# Mutating a nanobody against a Pseudomonas DUF1987 protein

The target was a DUF1987 domain-containing protein from Pseudomonas.

Target sequence: MDNFYIDATATSPEVDFRFDQHLLSIKGESYPENAAAFYAPIVQQLRGFLESCKEVRITTNIALAYFNSSSTKMLFSIFDALDRSAQAGNHIEVNWYHDEEDETIFEFGEELKADFTSIIFNDHPITT

Starting nanobody, numbered sequentially along the chain: QVQLVESGGGLVQAGGSLRLSCAASRRISGLHGMAWFRQAPGKEREFVAKIIIAYDFTTYGDSVKGRFTISRDKGKNTVYLQMDSLKPEDTAVYYCAAATGRGSAYDLGLYDYWGQGTQVTVSS

Predicted starting complex, target first:
């Protein structure tokens, strides 16, 4: 499965899925005009990769400085895919990066951690 | 209250380079982002580049992507705009701006603080 890359814009994050290295990354800000259209190919690529994985370690790095409510629904779909893969026997590690002073991003990460219990969720406050 | 002061503007030939600086009167670690905008005579203020302070994430307007670089020194109250491969179309007053809130880089209302501007003139 080929690696998958989307360059960041002012309104949408960089997506860097290095499937050959089992290293997944989403970084930037997310308030695309149509979140479903932006994330549909991302979720499709992620699910296709995860279905091909058997007892592998996958690292996912997420650093979103801001995301709107429509993007939160898409993040739940991404985490659901990761969690199902973990339940199927893969070692799924998610690194959640946030400004240490951004309580909203931190609290959303705690909600994801509570909802998706099969992944290994690591919180990473960023000190400036 | 944050005061922003731009410097580094001037006259340069097409194909040349300039580096703009924006000095902030206080630590910028409490800001969400800092940005550069520009305004040519008779035109609307145009987004050039933005840096999200906590993450050092950068984004660029389409007309400058690949030629301009926004940066900062960690621990300093200064943001820079390195402008390479300059074109006459880049001639404008360049403004530094800072935001405490989150939102679209293109929304001028997002930015709570603005500098006075520095002139950049690119001759053909």
């Amino acid at each position: 499965m080929d690696n998958f890359y989307i360059d960041a814009t002012a309104t949408s994050p960089e997506v860097d899925f290095r499937f050959d290295q089992h290293l997944l990354s989403i970084k930037g800000e997310s308030y695309p005009e149509n979140a479903a259209a932006f994330y549909a190919p991302i979720v499709q690529q992620l699910r296709g990769f995860l279905e091909s994985c058997k007892e592998v370690r996958i690292t996912t790095n997420i650093a979103l400085a801001y995301f709107n409510s429509s993007s939160t629904k898409m993040l739940f779909s991404i985490f659901d895919a990761l969690d199902r893969s973990a339940q199927a026997g893969n070692h799924i590690e998610v690194n959640w990066y946030h400004d240490e002073e951004d309580e909203t991003i931190f609290e959303f990460g705690e909600e994801l951690k509570a909802d998706f219990t099969s992944i290994i969720f690591n919180d990473h406050p960023i000190t400036t | 209250q944050v005061q922003l002061v731009e410097s580094g503007g001037g006259l340069v030939q097409a194909g040349g380079s300039l580096r703009l600086s924006c000095a902030a009167s206080r630590r910028i670690s409490g800001l969400h982002g800092m940005a550069w905008f520009r305004q040519a005579p008779g035109k609307e203020r145009e987004f050039v580049a933005k840096i999200i302070i906590a993450y050092d994430f950068t984004t660029y307007g389409d007309s400058v992507k690949g030629r301009f670089t926004i940066s900062r020194d960690k621990g300093k109250n200064t943001v820079y705009l390195q402008m390479d491969s300059l074109k006459p179309e880049d001639t404008a007053v360049y403004y530094c701006a800072a935001a405490t809130g989150r939102g679209s880089a293109y929304d001028l209302g997002l930015y709570d603080y603005w500098g006075q501007g520095t002139q950049v003139t690119v001759s053909s």

All structures and outcomes described here were predicted by computation, and none was measured in an experiment.

## 1. Ile52 to Asn

The first candidate changed Ile52 to Asn in the binder's CDR2, and computed binding went down sharply. Isoleucine had rested against the target's Glu29 and Ala65, whereas asparagine hardly reached them. The site probably needed a nonpolar side chain, and a new hydrogen bond from binder Tyr55 to the backbone of target Leu64 did not compensate.

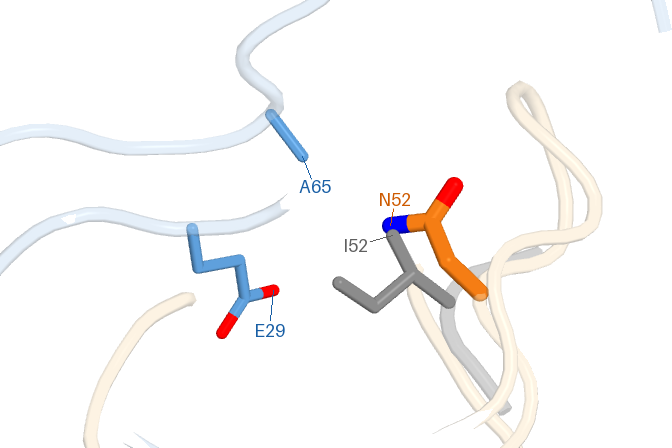
Ile52 to Asn, with the old side chain in gray, the new one in orange, and target Glu29 and Ala65 in blue. These views use one predicted model apiece and draw its polar contacts as dashes; the text goes by what most predictions agree on, which may be fewer bonds.

## 2. Gly103 to Glu

Mutating Gly103 to Glu in CDR3 gave a candidate that scored far below the parent. Glycine's backbone hydrogen bond to target Tyr31 disappeared, and the new carboxylate sat near target Glu29, where the like charges probably repelled. Binder His32 also lost its contacts with target Glu29 and Ala65, and binder Arg102 lost its salt bridge to target Asp102.

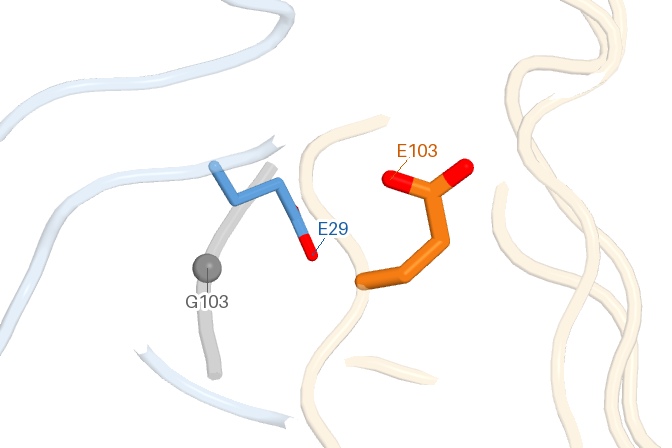
Gly103 to Glu beside target Glu29, with the old binder laid onto the new pose.

## 3. Gly103 to Phe

At the same CDR3 position, Gly103 to Phe was expected to reduce affinity. The backbone hydrogen bond to target Tyr31 was again lost, and phenylalanine only grazed target Glu29. Binder His32 let go of target Glu29 and Ala65, while binder Phe57 traded target Ala63 for Ala8. Uncharged bulk apparently offered too little in return.

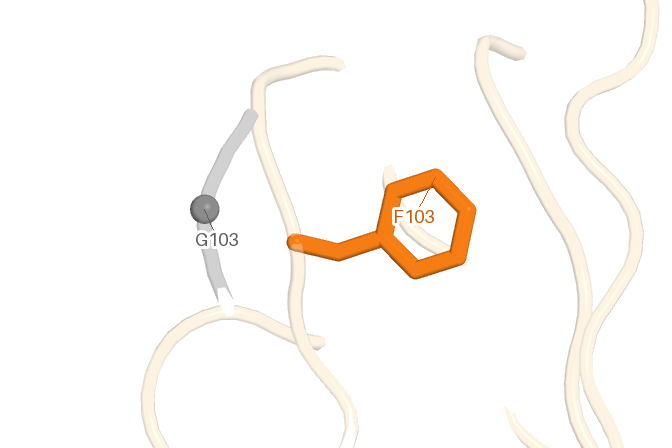
Gly103 to Phe, with the old binder laid onto the new pose and no target residue near enough to draw.

## 4. Gly103 to Arg

With Gly103 to Arg, computed binding went up, and this candidate became the parent. Arginine also gave up the bond to target Tyr31, but it lay against target Tyr66. Binder Phe47 and Lys50 gained contact with target Ala10, the lysine also hydrogen bonding to its backbone. In exchange, binder Tyr55 lost its bond to the backbone of target Asp99, and binder Phe57 and Thr59 left target Ala63 and Ala10, respectively.

The order of the three substitutions, positive above neutral above negative, suggested that charge mattered near the target's acidic Glu29.

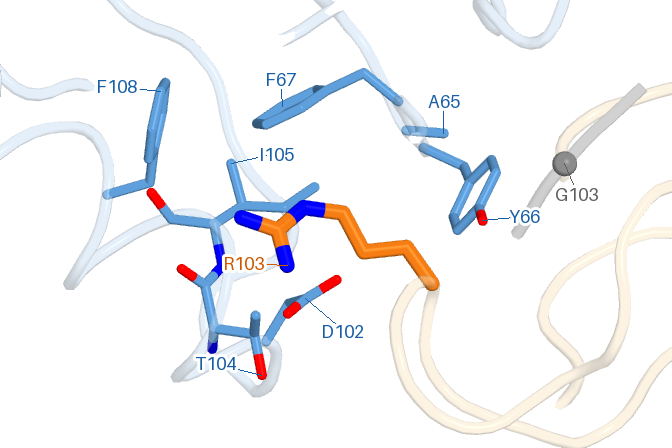
Gly103 to Arg among target residues including Tyr66, Phe67 and Asp102, with the old binder laid onto the new pose.

## 5. Gly101 to Lys

The CDR3 mutation Gly101 to Lys scored above the parent and was carried forward with Arg103. Glycine had made no lasting contact, whereas lysine formed salt bridges with target Asp99 and Glu101. Placing a long, positive side chain between these acidic residues was the likely benefit. Binder Tyr55 also regained its bond to the backbone of target Asp99, although binder Arg103 came away from target Tyr66.

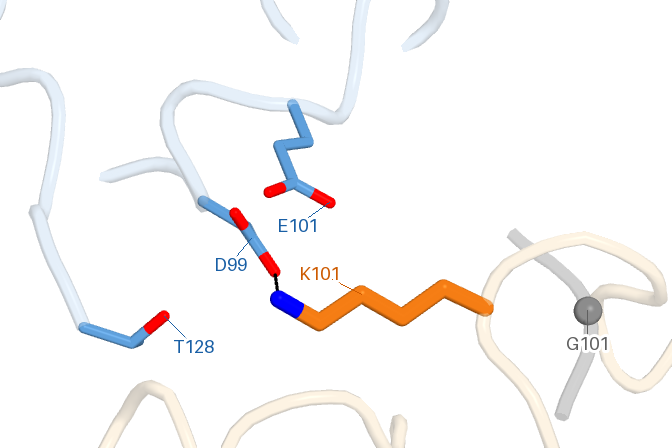
Gly101 to Lys with target Asp99, Glu101 and Thr128.

## 6. Tyr106 to Trp

Changing Tyr106 to Trp in CDR3 left computed binding about level, so the parent stayed. Tyrosine had only brushed target Tyr66, and tryptophan found no consistent partner. With so little contact, ring size seemed to matter little.

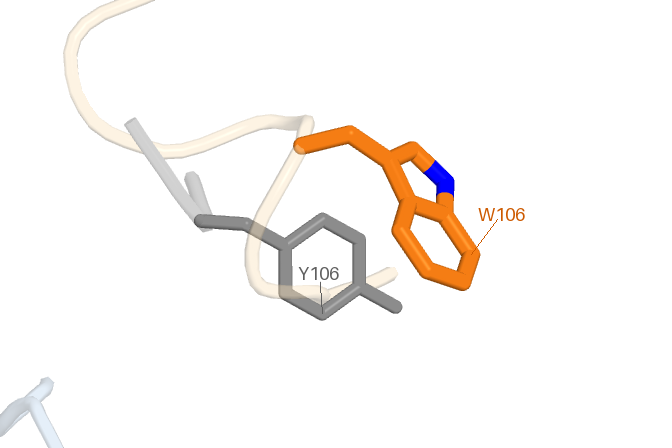
Tyr106 to Trp, with the old binder laid onto the new pose and no target residue near enough to draw.

## 7. Ile52 to Phe

In CDR2, Ile52 to Phe was expected to reduce affinity greatly. Both side chains sat against target Gly28, Glu29 and Ala65. Nearby, binder Tyr55 gained contact with target Asp99 and lost a hydrogen bond to the backbone of target Leu64. These contacts did not explain so large a drop, though the rigid ring may have fitted poorly in a space suited to isoleucine.

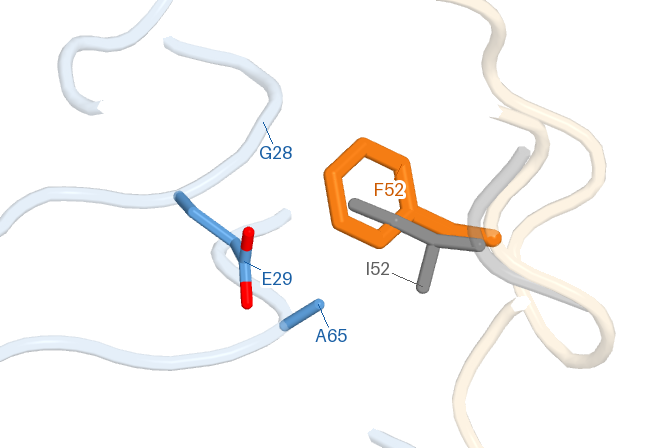
Ile52 to Phe with target Gly28, Glu29 and Ala65.

## 8. Tyr55 to Trp and Lys101 to Arg

This candidate combined Tyr55 to Trp in CDR2 with Lys101 to Arg in CDR3, and it scored far below the parent. Tryptophan still covered target Ala63, Leu64, Ala65 and His98, and exchanged Ile126 for Lys27 and Tyr97. However, it lacked tyrosine's hydrogen bonds to the target backbone at Leu64 and Asp99.

Arginine kept the salt bridge to target Glu101 but not the one to Asp99, which also lost contact with binder Ala54. Releasing target Asp99 was a plausible cause, but neither mutation could be blamed alone.

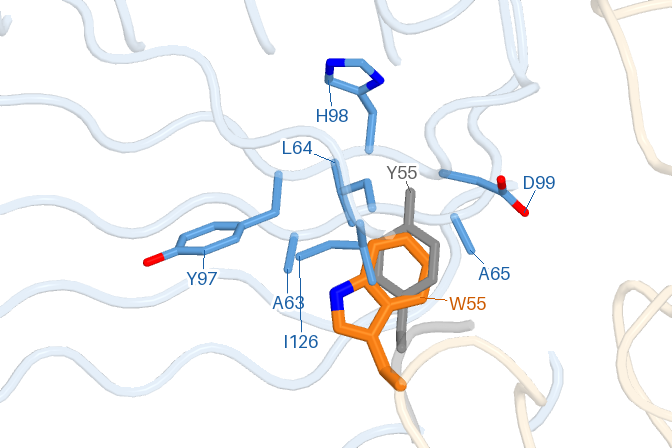
Tyr55 to Trp with target Ala63, Leu64, Ala65, Tyr97, His98, Asp99 and Ile126.

## 9. Phe57 to Asn

After Phe57 to Asn in CDR2, computed binding was essentially unchanged, and the parent was kept. The ring had leaned on target Ala8, Lys27 and Gly28, while asparagine only skimmed the latter two. Binder Leu108 also lost contact with target Tyr31. Neither patch of packing therefore appeared essential.

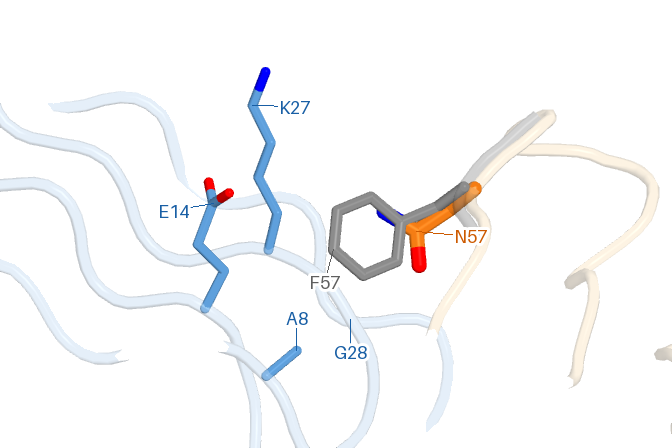
Phe57 to Asn with target Ala8, Glu14, Lys27 and Gly28.

## 10. Lys50 to Glu and Phe57 to Leu

Together, the CDR2 mutations Lys50 to Glu and Phe57 to Leu sent computed binding steeply down. The binder could not be placed reliably, so its new contacts were unknown. In the parent, Lys50 had formed a salt bridge with target Glu29 and held Ala10 through packing and a hydrogen bond. Since position 57 had tolerated asparagine, the charge reversal was the likelier cause, although it was not tested alone.

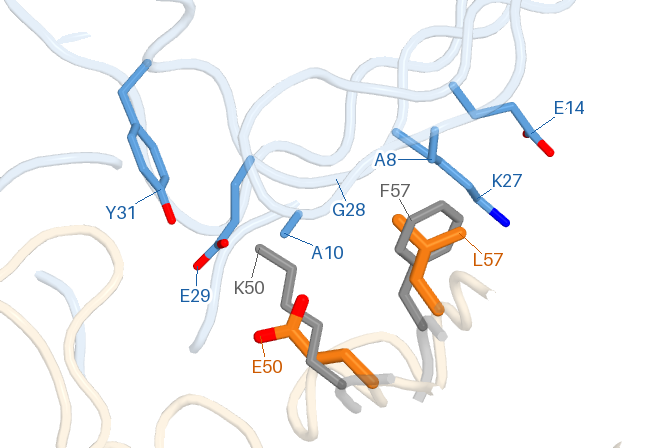
Lys50 to Glu and Phe57 to Leu among target residues including Ala8, Ala10, Lys27 and Glu29.

## 11. Leu108 to Pro

A candidate carrying Leu108 to Pro in CDR3 scored far below the parent. Leucine had rested on target Tyr31, but proline made no stable contact and the binder shifted. Binder Phe47, Ile52 and Tyr55 lost interactions with target Ala10, Gly28 and the Leu64 backbone, respectively, while binder Arg102 picked up target Asp102 and Thr104. Losing the Tyr31 contact had been harmless in candidate 9, so proline's constrained backbone may have done the damage by reshaping the loop.

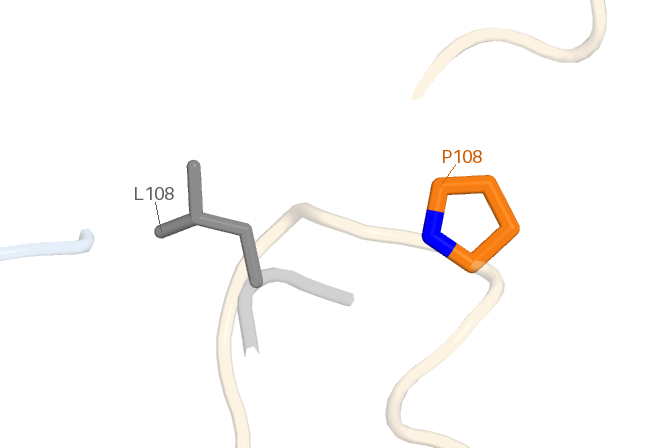
Leu108 to Pro, with the old binder laid onto the new pose and no target residue near enough to draw.

## 12. Phe57 to Asp and Leu108 to Asn

Pairing Phe57 to Asp in CDR2 with Leu108 to Asn in CDR3 was expected to reduce affinity. Aspartate replaced the ring's packing with a salt bridge to target Lys27. Asparagine gave up leucine's contact with target Tyr31 and scarcely met Tyr66. The new charge pair apparently did not offset the removal of two hydrophobic side chains, though each mutation's share was unclear.

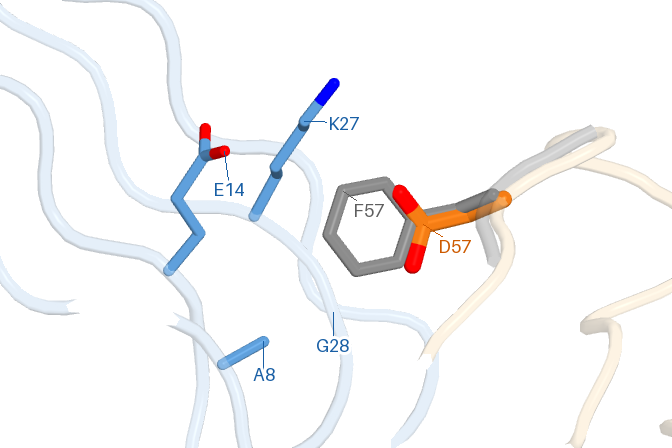
Phe57 to Asp with target Ala8, Glu14, Lys27 and Gly28.

## 13. Lys50 to His

With Lys50 to His in CDR2, computed binding went down. Histidine kept only a faint contact with target Glu29, losing the salt bridge and lysine's hold on target Ala10. Being shorter and mostly neutral, it probably lacked both the reach and the charge for this site.

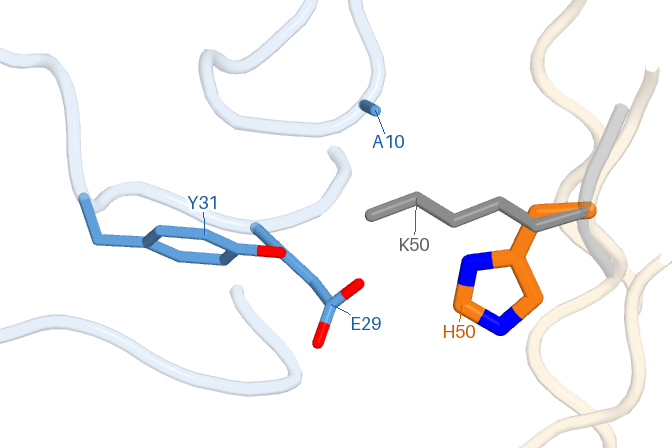
Lys50 to His with target Ala10, Glu29 and Tyr31.

## 14. Tyr106 to Phe

The CDR3 mutation Tyr106 to Phe scored about the same as the parent and was not kept. In place of tyrosine's glancing contact, phenylalanine formed a hydrogen bond to target Tyr66 through its own backbone, while binder Leu108 left target Tyr31. As the tryptophan candidate had also suggested, the hydroxyl seemed dispensable.

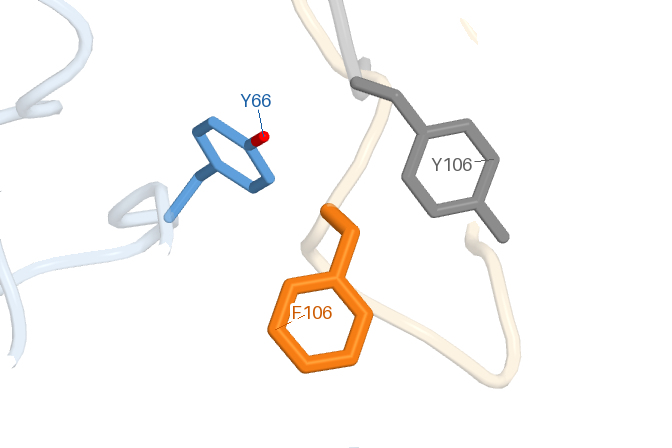
Tyr106 to Phe beside target Tyr66, with the old binder laid onto the new pose.

## 15. Ile52 to Leu and Thr58 to Glu

Made together in CDR2, Ile52 to Leu and Thr58 to Glu were expected to enhance affinity, and both passed into the new parent. Leucine lay against target Gly28, Glu29 and Ala65, as isoleucine had, and neither residue at position 58 made a lasting target contact.

Binder Tyr55 gained packing on target Asp99 and lost its bond to the Leu64 backbone. The same exchange had accompanied Ile52 to Phe, so the contacts did not explain the gain. Leucine may have fitted more comfortably, but neither mutation was tested alone.

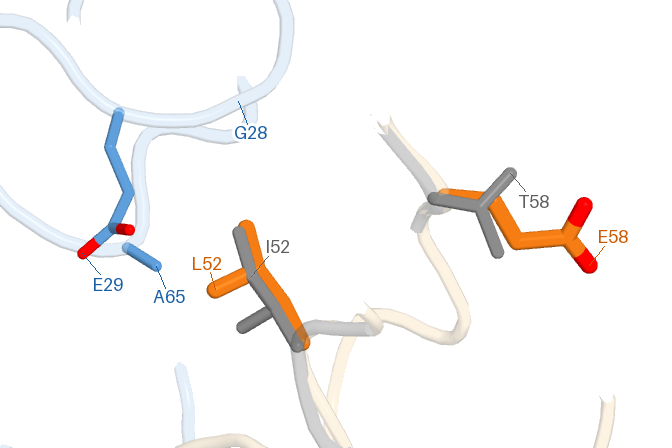
Ile52 to Leu and Thr58 to Glu with target Gly28, Glu29 and Ala65.

## 16. His32 to Pro

In CDR1, His32 to Pro scored below the parent. Histidine had hydrogen bonded to target Glu29 and rested against Ala65. Proline, which cannot donate a hydrogen bond, kept neither contact, and binder Tyr55 lost its packing on target Asp99. These losses probably accounted for the decline, perhaps together with a stiffer loop.

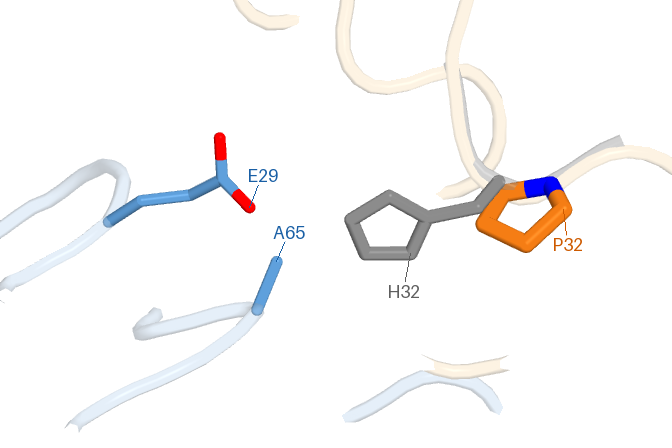
His32 to Pro with target Glu29 and Ala65.

## The resulting design

The best design was candidate 15, which scored far above the starting nanobody and had a confidently predicted interface. It carried Ile52 to Leu, Thr58 to Glu, Gly101 to Lys and Gly103 to Arg.

Final sequence: QVQLVESGGGLVQAGGSLRLSCAASRRISGLHGMAWFRQAPGKEREFVAKILIAYDFETYGDSVKGRFTISRDKGKNTVYLQMDSLKPEDTAVYYCAAATKRRSAYDLGLYDYWGQGTQVTVSS

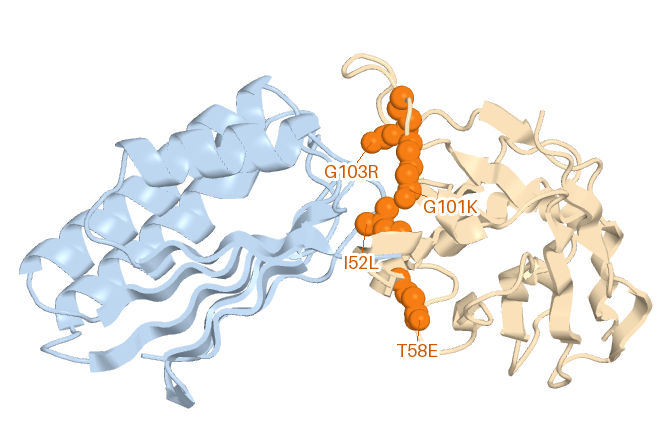
The final complex, with the target in pale blue, the binder in pale orange and the side chains that differ from the start as orange spheres.

## What this target wanted from a binder

The predictions favored long, positive side chains facing the target's acidic residues. In the final model, binder Lys50 and Arg103 formed salt bridges with target Glu29, which also accepted a hydrogen bond from binder His32. Binder Lys101 paired with target Asp99 and Glu101.

Between these charged sites, the predictions favored a medium-sized aliphatic residue at binder position 52, against target Gly28, Glu29 and Ala65. Binder Tyr55 appeared worth keeping for its broad packing and its hydrogen bond to the backbone of target Asp99, although it was only changed alongside another mutation. The binder was more tolerant at position 57, which accepted asparagine, and at 106, which accepted other aromatic rings.

The changes to avoid in the binder, as predicted, were acidic residues near target Glu29, histidine at 50, phenylalanine at 103, asparagine or phenylalanine at 52, and proline in place of His32 or Leu108.